User: This nanobody covers a stretch of loop and helix on the BRCT domain of mouse ECT2, reaching toward the domain's C-terminal end. Both chains are numbered sequentially, without antibody numbering.

Target: MLNLVLCFTGFRKKEELVKLVTLVHHMGGVIRKECNSKVTHLVANCTQGEKFRVAVSLGTPIMKPEWIYKAWERRNEQCFCAAVD

Starting nanobody: QVQLVESGGGLVQAGGSLRLSCAASGRTSSLYITGWFRQAPGKEREIVGAISEFYINPYYADSVRGRVTISRDYAQNTVYLQMNSLKPEDTAVYYCAAGTSIYLRGLRYESYYNYWGQGTQVTVSS

The two are predicted to dock like this:
Amino acid sequence: MLNLVLCFTGFRKKEELVKLVTLVHHMGGVIRKECNSKVTHLVANCTQGEKFRVAVSLGTPIMKPEWIYKAWERRNEQCFCAAVD
Amino acid sequence: QVQLVESGGGLVQAGGSLRLSCAASGRTSSLYITGWFRQAPGKEREIVGAISEFYINPYYADSVRGRVTISRDYAQNTVYLQMNSLKPEDTAVYYCAAGTSIYLRGLRYESYYNYWGQGTQVTVSS
């Protein structure tokens, strides 16, 4: 996840969020608390809320949390560069 | 090991609608993206739109935005392209494609699509 800046929304369980954040950090991603123009992807566990509305307004890619787990599973596939490049 | 079969093409009057289908068979469990592409006579093949198992928002090319919708029937392993307000410039061979990418770049570029259908002709008359 090099060059990716992620924001998270809709996570009720802190344990799940911590796990996802840990995986993103291991893959070289950056996490921000606010969804703004510097965020490359919103990882959404729901389709409502302020961050979701901001992402739709900005055209920010919105990903399911399963994306992070799949990226972790395939983390050694070097021919798949970051989607934003 | 994966076969994609398009159907639903044909002749339609300008302003009309058409729904294309892409039925997938074989080893489809790792296919995370499905895209629709088209190639008009004398032009390069271009993306129309795509969906991902992981990206919530479908992607649509600017030339068709607001006029097309991509949907999926998981029970039949089929992806649809609903096209409305058709114009003569939409005349092309339409291709369904599928791939294993989990990234946004892989959604928009045909080089990331591993499997392709045979194409179905759509002709829009004046």

Expert: Every structure and binding effect here comes from computation, with nothing measured. Each design mutates the current lead, initially this nanobody.

User: In CDR2, F54 packs against target E66, W67 and K70, with a backbone hydrogen bond to K64. What does F54L do to affinity?

Expert: It reduces predicted affinity. Leucine keeps those contacts, but binder I102 loses its hydrogen bond to target W67. A smaller, nonaromatic side chain probably covers this patch less well.

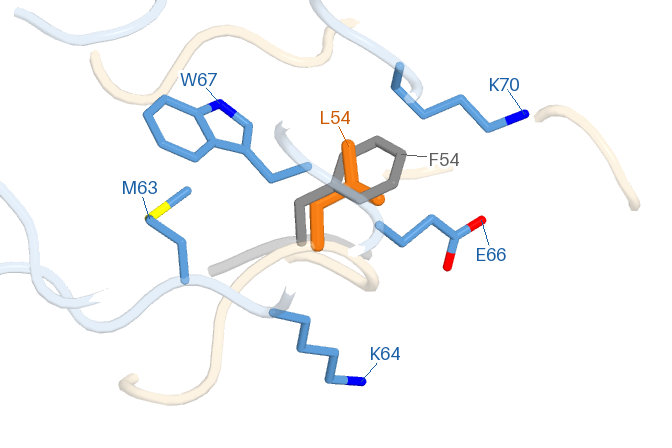
F54L beside target K64, E66, W67 and K70, with the old side chain gray, the new orange and the target blue. Dashes in these pictures mark polar contacts in a single prediction; a bond that most other predictions lack is treated as absent in the text.

User: R105 in CDR3 forms a salt bridge with target D85. Would R105K hold on more firmly?

Expert: No, about as firmly in the model, so the lead stays. Lysine still touches D85, with a backbone hydrogen bond replacing the salt bridge, which seems dispensable.

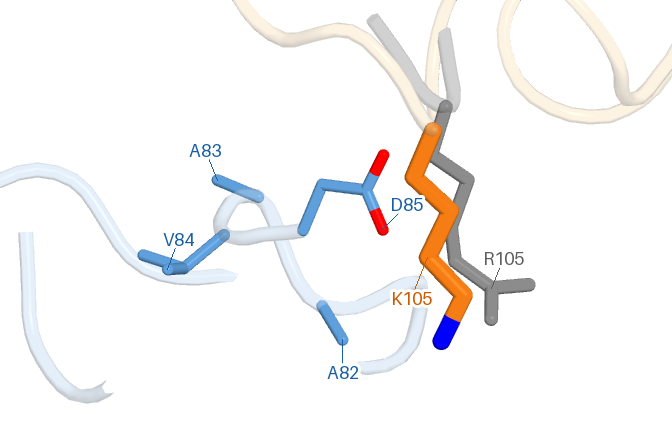
R105K near target A83, V84 and D85.

User: Binder Y55 touches target P61, I62 and M63, Y103 touches W67, and L104 touches P61. Is the combined Y55L, Y103I, L104H design stronger?

Expert: Yes, it is predicted stronger and becomes the current lead. L55 retains target P61 and M63, I103 moves to C79, F80 and A82, and H104 meets M63. The nonpolar packing may fit better, but this design cannot apportion credit.

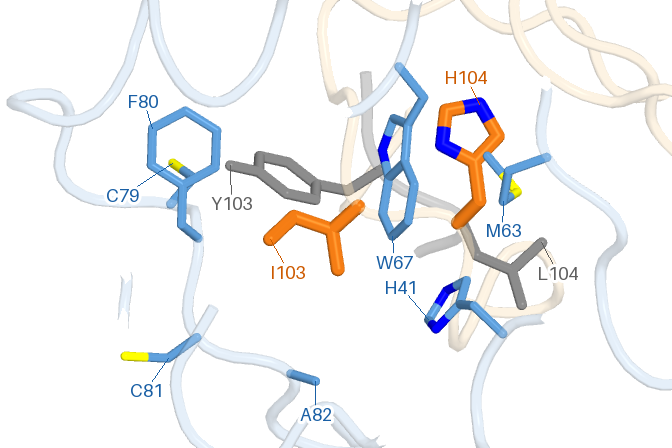
Y103I and L104H among target H41, M63, W67 and F80.

User: Y109 in CDR3 rests against target D85. How does Y109W compare?

Expert: Its predicted binding matches the lead's, so it is not kept. Tryptophan finds no lasting target contact, suggesting this position contributes little.

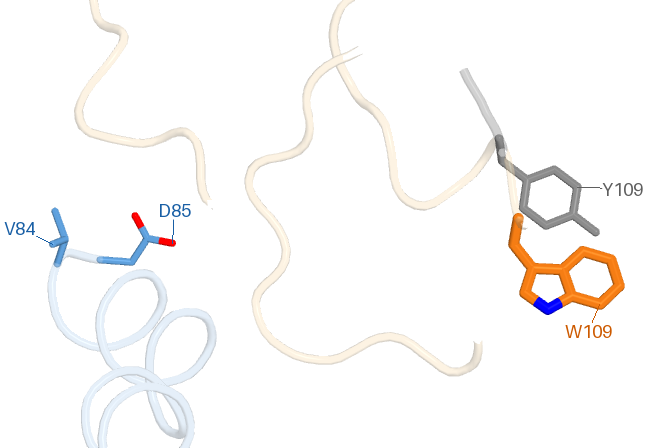
Y109W near target V84 and D85.

User: I102 in CDR3 packs against target K70, A71, R74 and F80, its backbone bonding to W67. Is binding increased, decreased or unchanged by I102L?

Expert: Increased, by prediction, making this the current lead. Leucine keeps those partners except A71, so the contacts don't explain the gain. Branching farther from the backbone may fit better between the aromatic rings and the hydrocarbon stems of lysine and arginine.

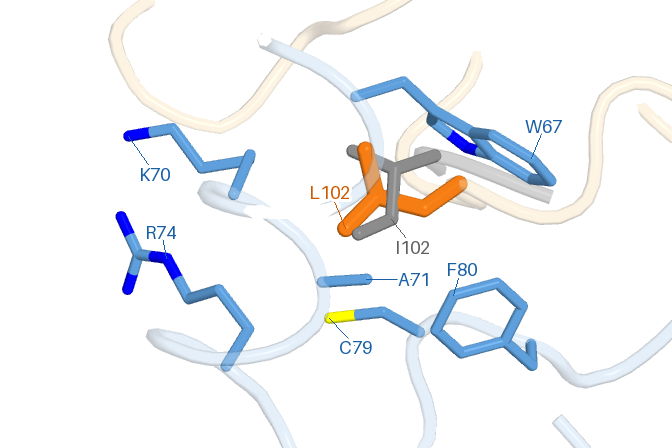
I102L amid target W67, K70, R74 and F80.

User: L102 now touches target K70, R74 and F80. What follows from L102V?

Expert: Decline, a large one in the model. Valine touches target K70 and A71 but loses R74 and F80, and binder I103 loses a backbone hydrogen bond to target H41. Valine is probably too short to span the site.

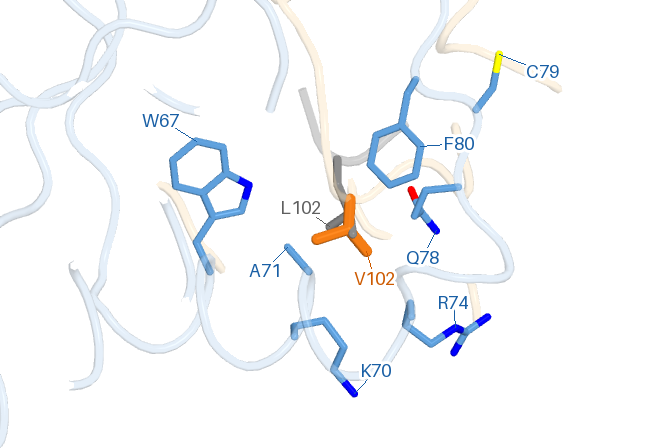
L102V amid target K70, A71, R74 and F80.

User: L55 in CDR2 lies against target P61 and M63. What does restoring tyrosine, L55Y, do to affinity?

Expert: It sharply reduces predicted affinity. Tyrosine keeps both partners, but binder H104 leaves target M63 and I103 loses its bond to target H41. The bulkier ring may crowd CDR3, suggesting leucine contributes to the triple mutation's gain.

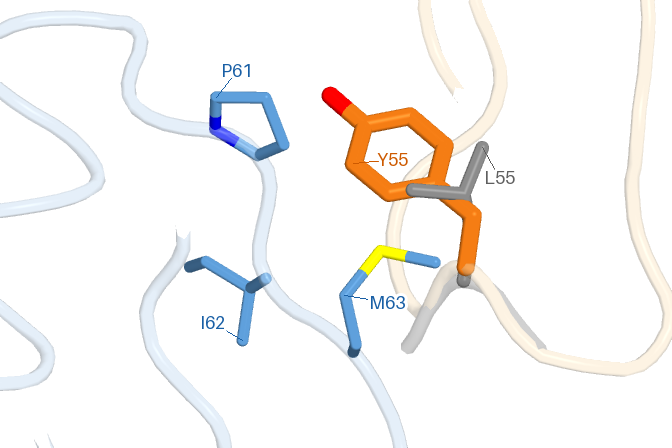
L55Y beside target P61, I62 and M63.

User: I56 in CDR2 packs on target A44, I62 and M63 and pairs its backbone with I62. Would I56S grip more firmly?

Expert: No, the predicted grip is far weaker. The model cannot place this design reliably, so its contacts are unknown. Small, polar serine plausibly removes a hydrophobic anchor.

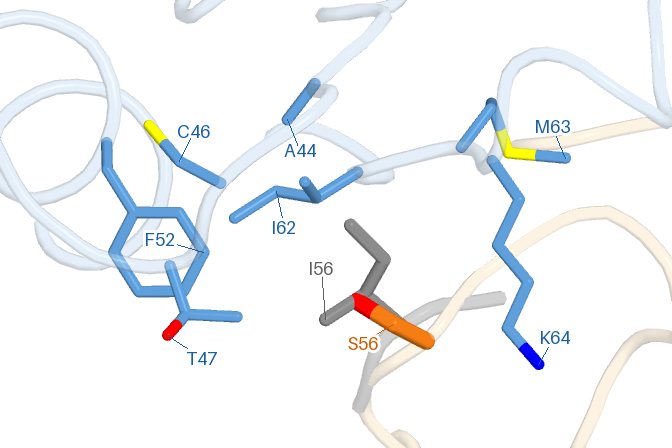
I56S laid onto the earlier design's pose, near target A44, I62 and M63.

User: Back to binder L102, against target K70, R74 and F80. Is L102S stronger?

Expert: No, it is predicted much weaker. Serine retains the backbone bond to target W67 but packs only on F80. Like valine, it probably leaves space unfilled.

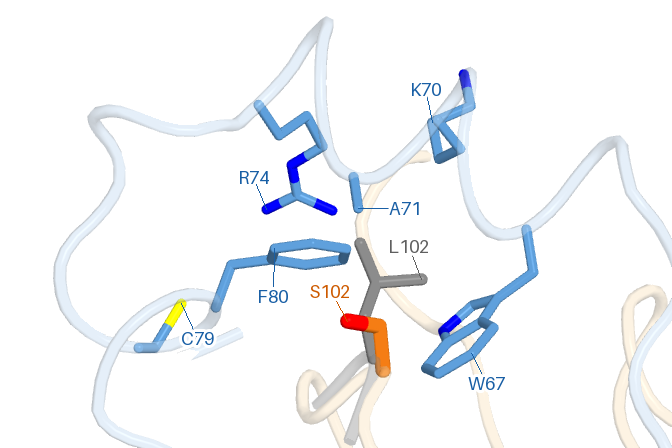
L102S amid target W67, K70, R74 and F80.

User: Y32 in CDR1 packs on target K70 and hydrogen bonds to R74. How does Y32L compare with the lead?

Expert: It binds far more weakly in the prediction. Leucine only grazes those residues, and binder I103 loses target L4 and H41. Tyrosine's reach, ring and hydroxyl likely suit these long, positively charged side chains.

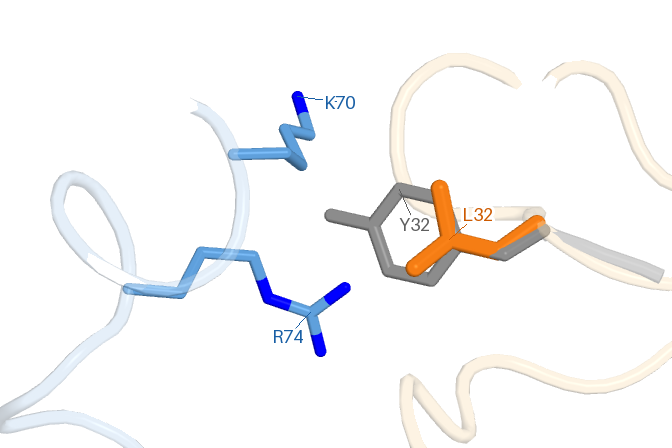
Y32L beside target K70 and R74.

User: Y112 in CDR3 touches target A83. How would you classify the effect of Y112W?

Expert: Predicted binding is increased, and this becomes the current lead. Tryptophan packs on target A82 instead. Its broader ring may cover this small nonpolar patch better, though the contact swap alone hardly explains the gain.

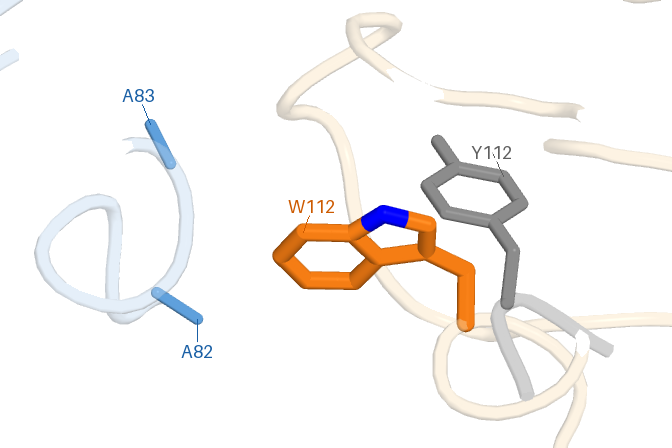
Y112W beside target A82 and A83.

User: E53 in CDR2 makes a backbone hydrogen bond to target K64. A verdict on E53V?

Expert: Decline, predicted to be steep. That bond survives, while binder H104 loses its own to target H41. Local contacts offer no explanation, but glutamate may support the loop's shape or complement nearby positive charge.

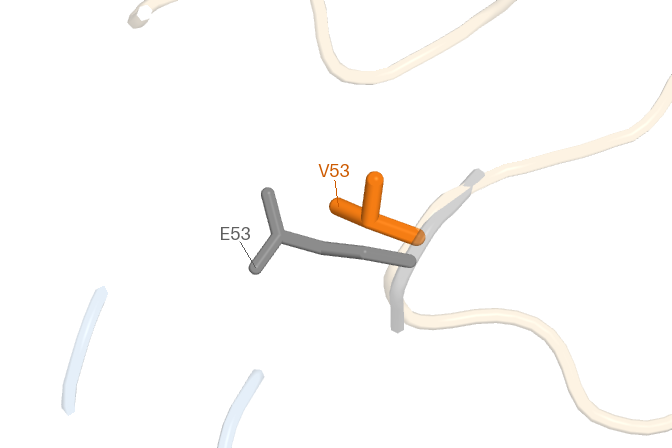
E53V, with no target residue close enough to be drawn.

User: Binder F54 still lies against target E66, W67 and K70. What does F54W do to affinity?

Expert: It leaves predicted affinity about the same and is not kept. Tryptophan preserves that packing and the backbone bond to target K64. Given leucine's result, an aromatic face seems useful, while extra size adds nothing.

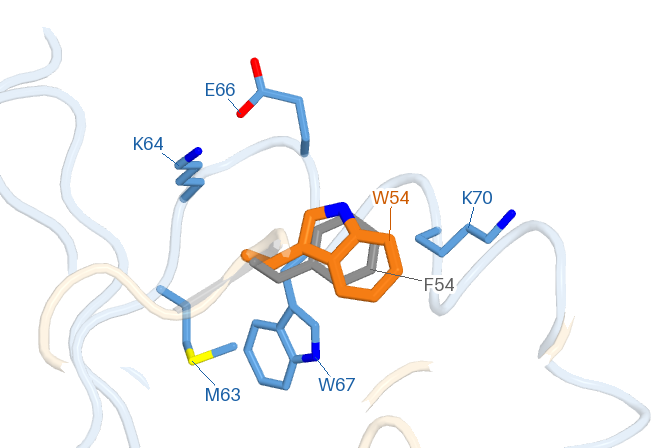
F54W beside target K64, E66, W67 and K70.

User: T100 in CDR3 has a backbone hydrogen bond to target Q78. Would T100V hold more firmly?

Expert: No, about as firmly in the model, so threonine stays. Similarly shaped valine keeps the bond, suggesting the hydroxyl is unnecessary.

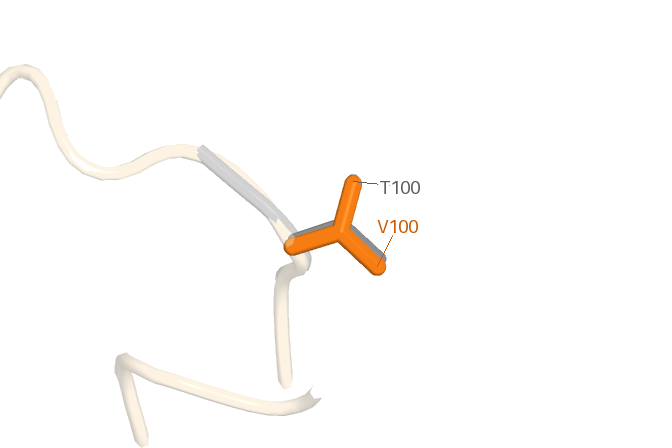
T100V, with no target residue near enough to be shown.

User: Binder S101 grazes target Q78. In this lead, L102 packs on target K70, A71, R74, Q78 and F80, while I103 touches F80 and A83 and bonds to H41. Is S101F, L102P, I103L together stronger?

Expert: No, predicted binding is far weaker. F101 reaches target C79, but P102 loses Q78 and L103 keeps only F80. Proline removes a backbone hydrogen bond donor and could distort the loop, though no single mutation can be blamed.

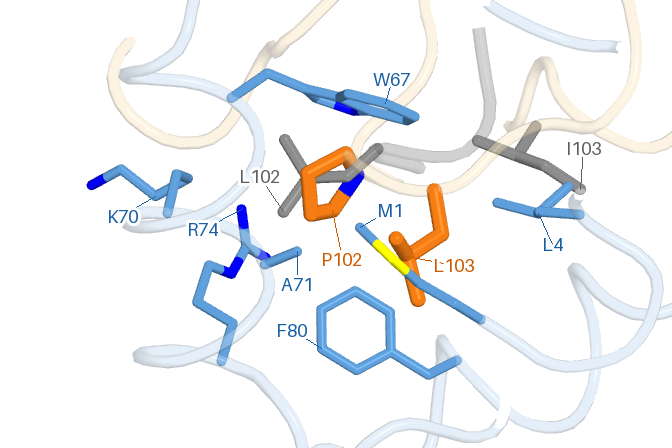
L102P and I103L near target W67, K70, R74 and F80.

User: Alongside that packing, binder L102 has backbone bonds to target W67 and Q78. How does L102A compare?

Expert: It is modelled to bind far more weakly. Alanine keeps the W67 bond and trades Q78 for target C79, but packs only on F80. As with valine and serine, lost reach is the likely cause.

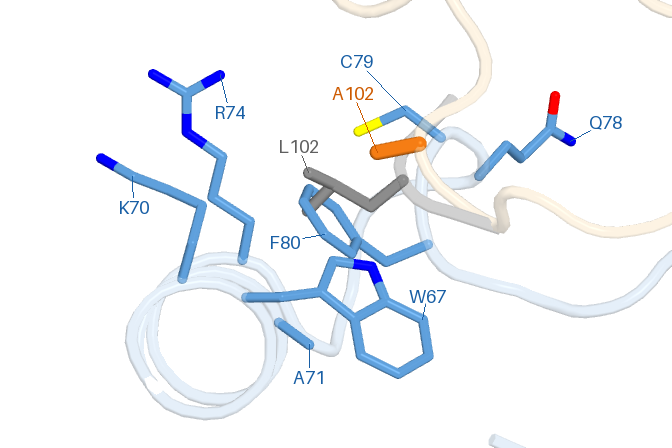
L102A amid target W67, R74, C79 and F80.

User: Which design is best overall?

Expert: The one carrying Y55L, I102L, Y103I, L104H and Y112W. It is predicted to bind far better than the start, with a confidently modelled interface.

Final nanobody: QVQLVESGGGLVQAGGSLRLSCAASGRTSSLYITGWFRQAPGKEREIVGAISEFLINPYYADSVRGRVTISRDYAQNTVYLQMNSLKPEDTAVYYCAAGTSLIHRGLRYESWYNYWGQGTQVTVSS

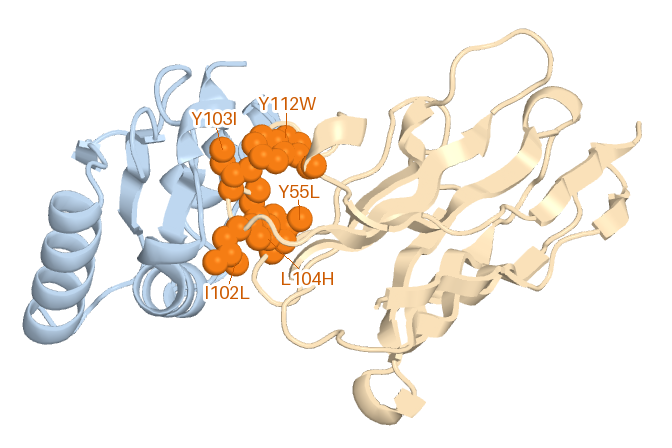
The final complex, target pale blue and binder pale orange, with side chains that differ from the start as orange spheres.

User: What does this target want from a binder?

Expert: The predictions favor nonpolar packing framed by backbone hydrogen bonds. In CDR2, that means an aromatic at 54 against target W67 and K70, leucine at 55 over P61 and M63, and hydrophobic isoleucine at 56 beside I62. In CDR3, they favor leucine at 102 reaching target K70, R74 and F80, and tryptophan at 112 on A82. Binder I103 and H104 both bond to target H41, though neither is tested alone.

They also favor keeping binder Y32 and E53, while positions 100, 105 and 109 tolerate the conservative swaps tried. They disfavor short side chains at 102, serine at 56, tyrosine at 55, valine at 53 and leucine at 32 or 54.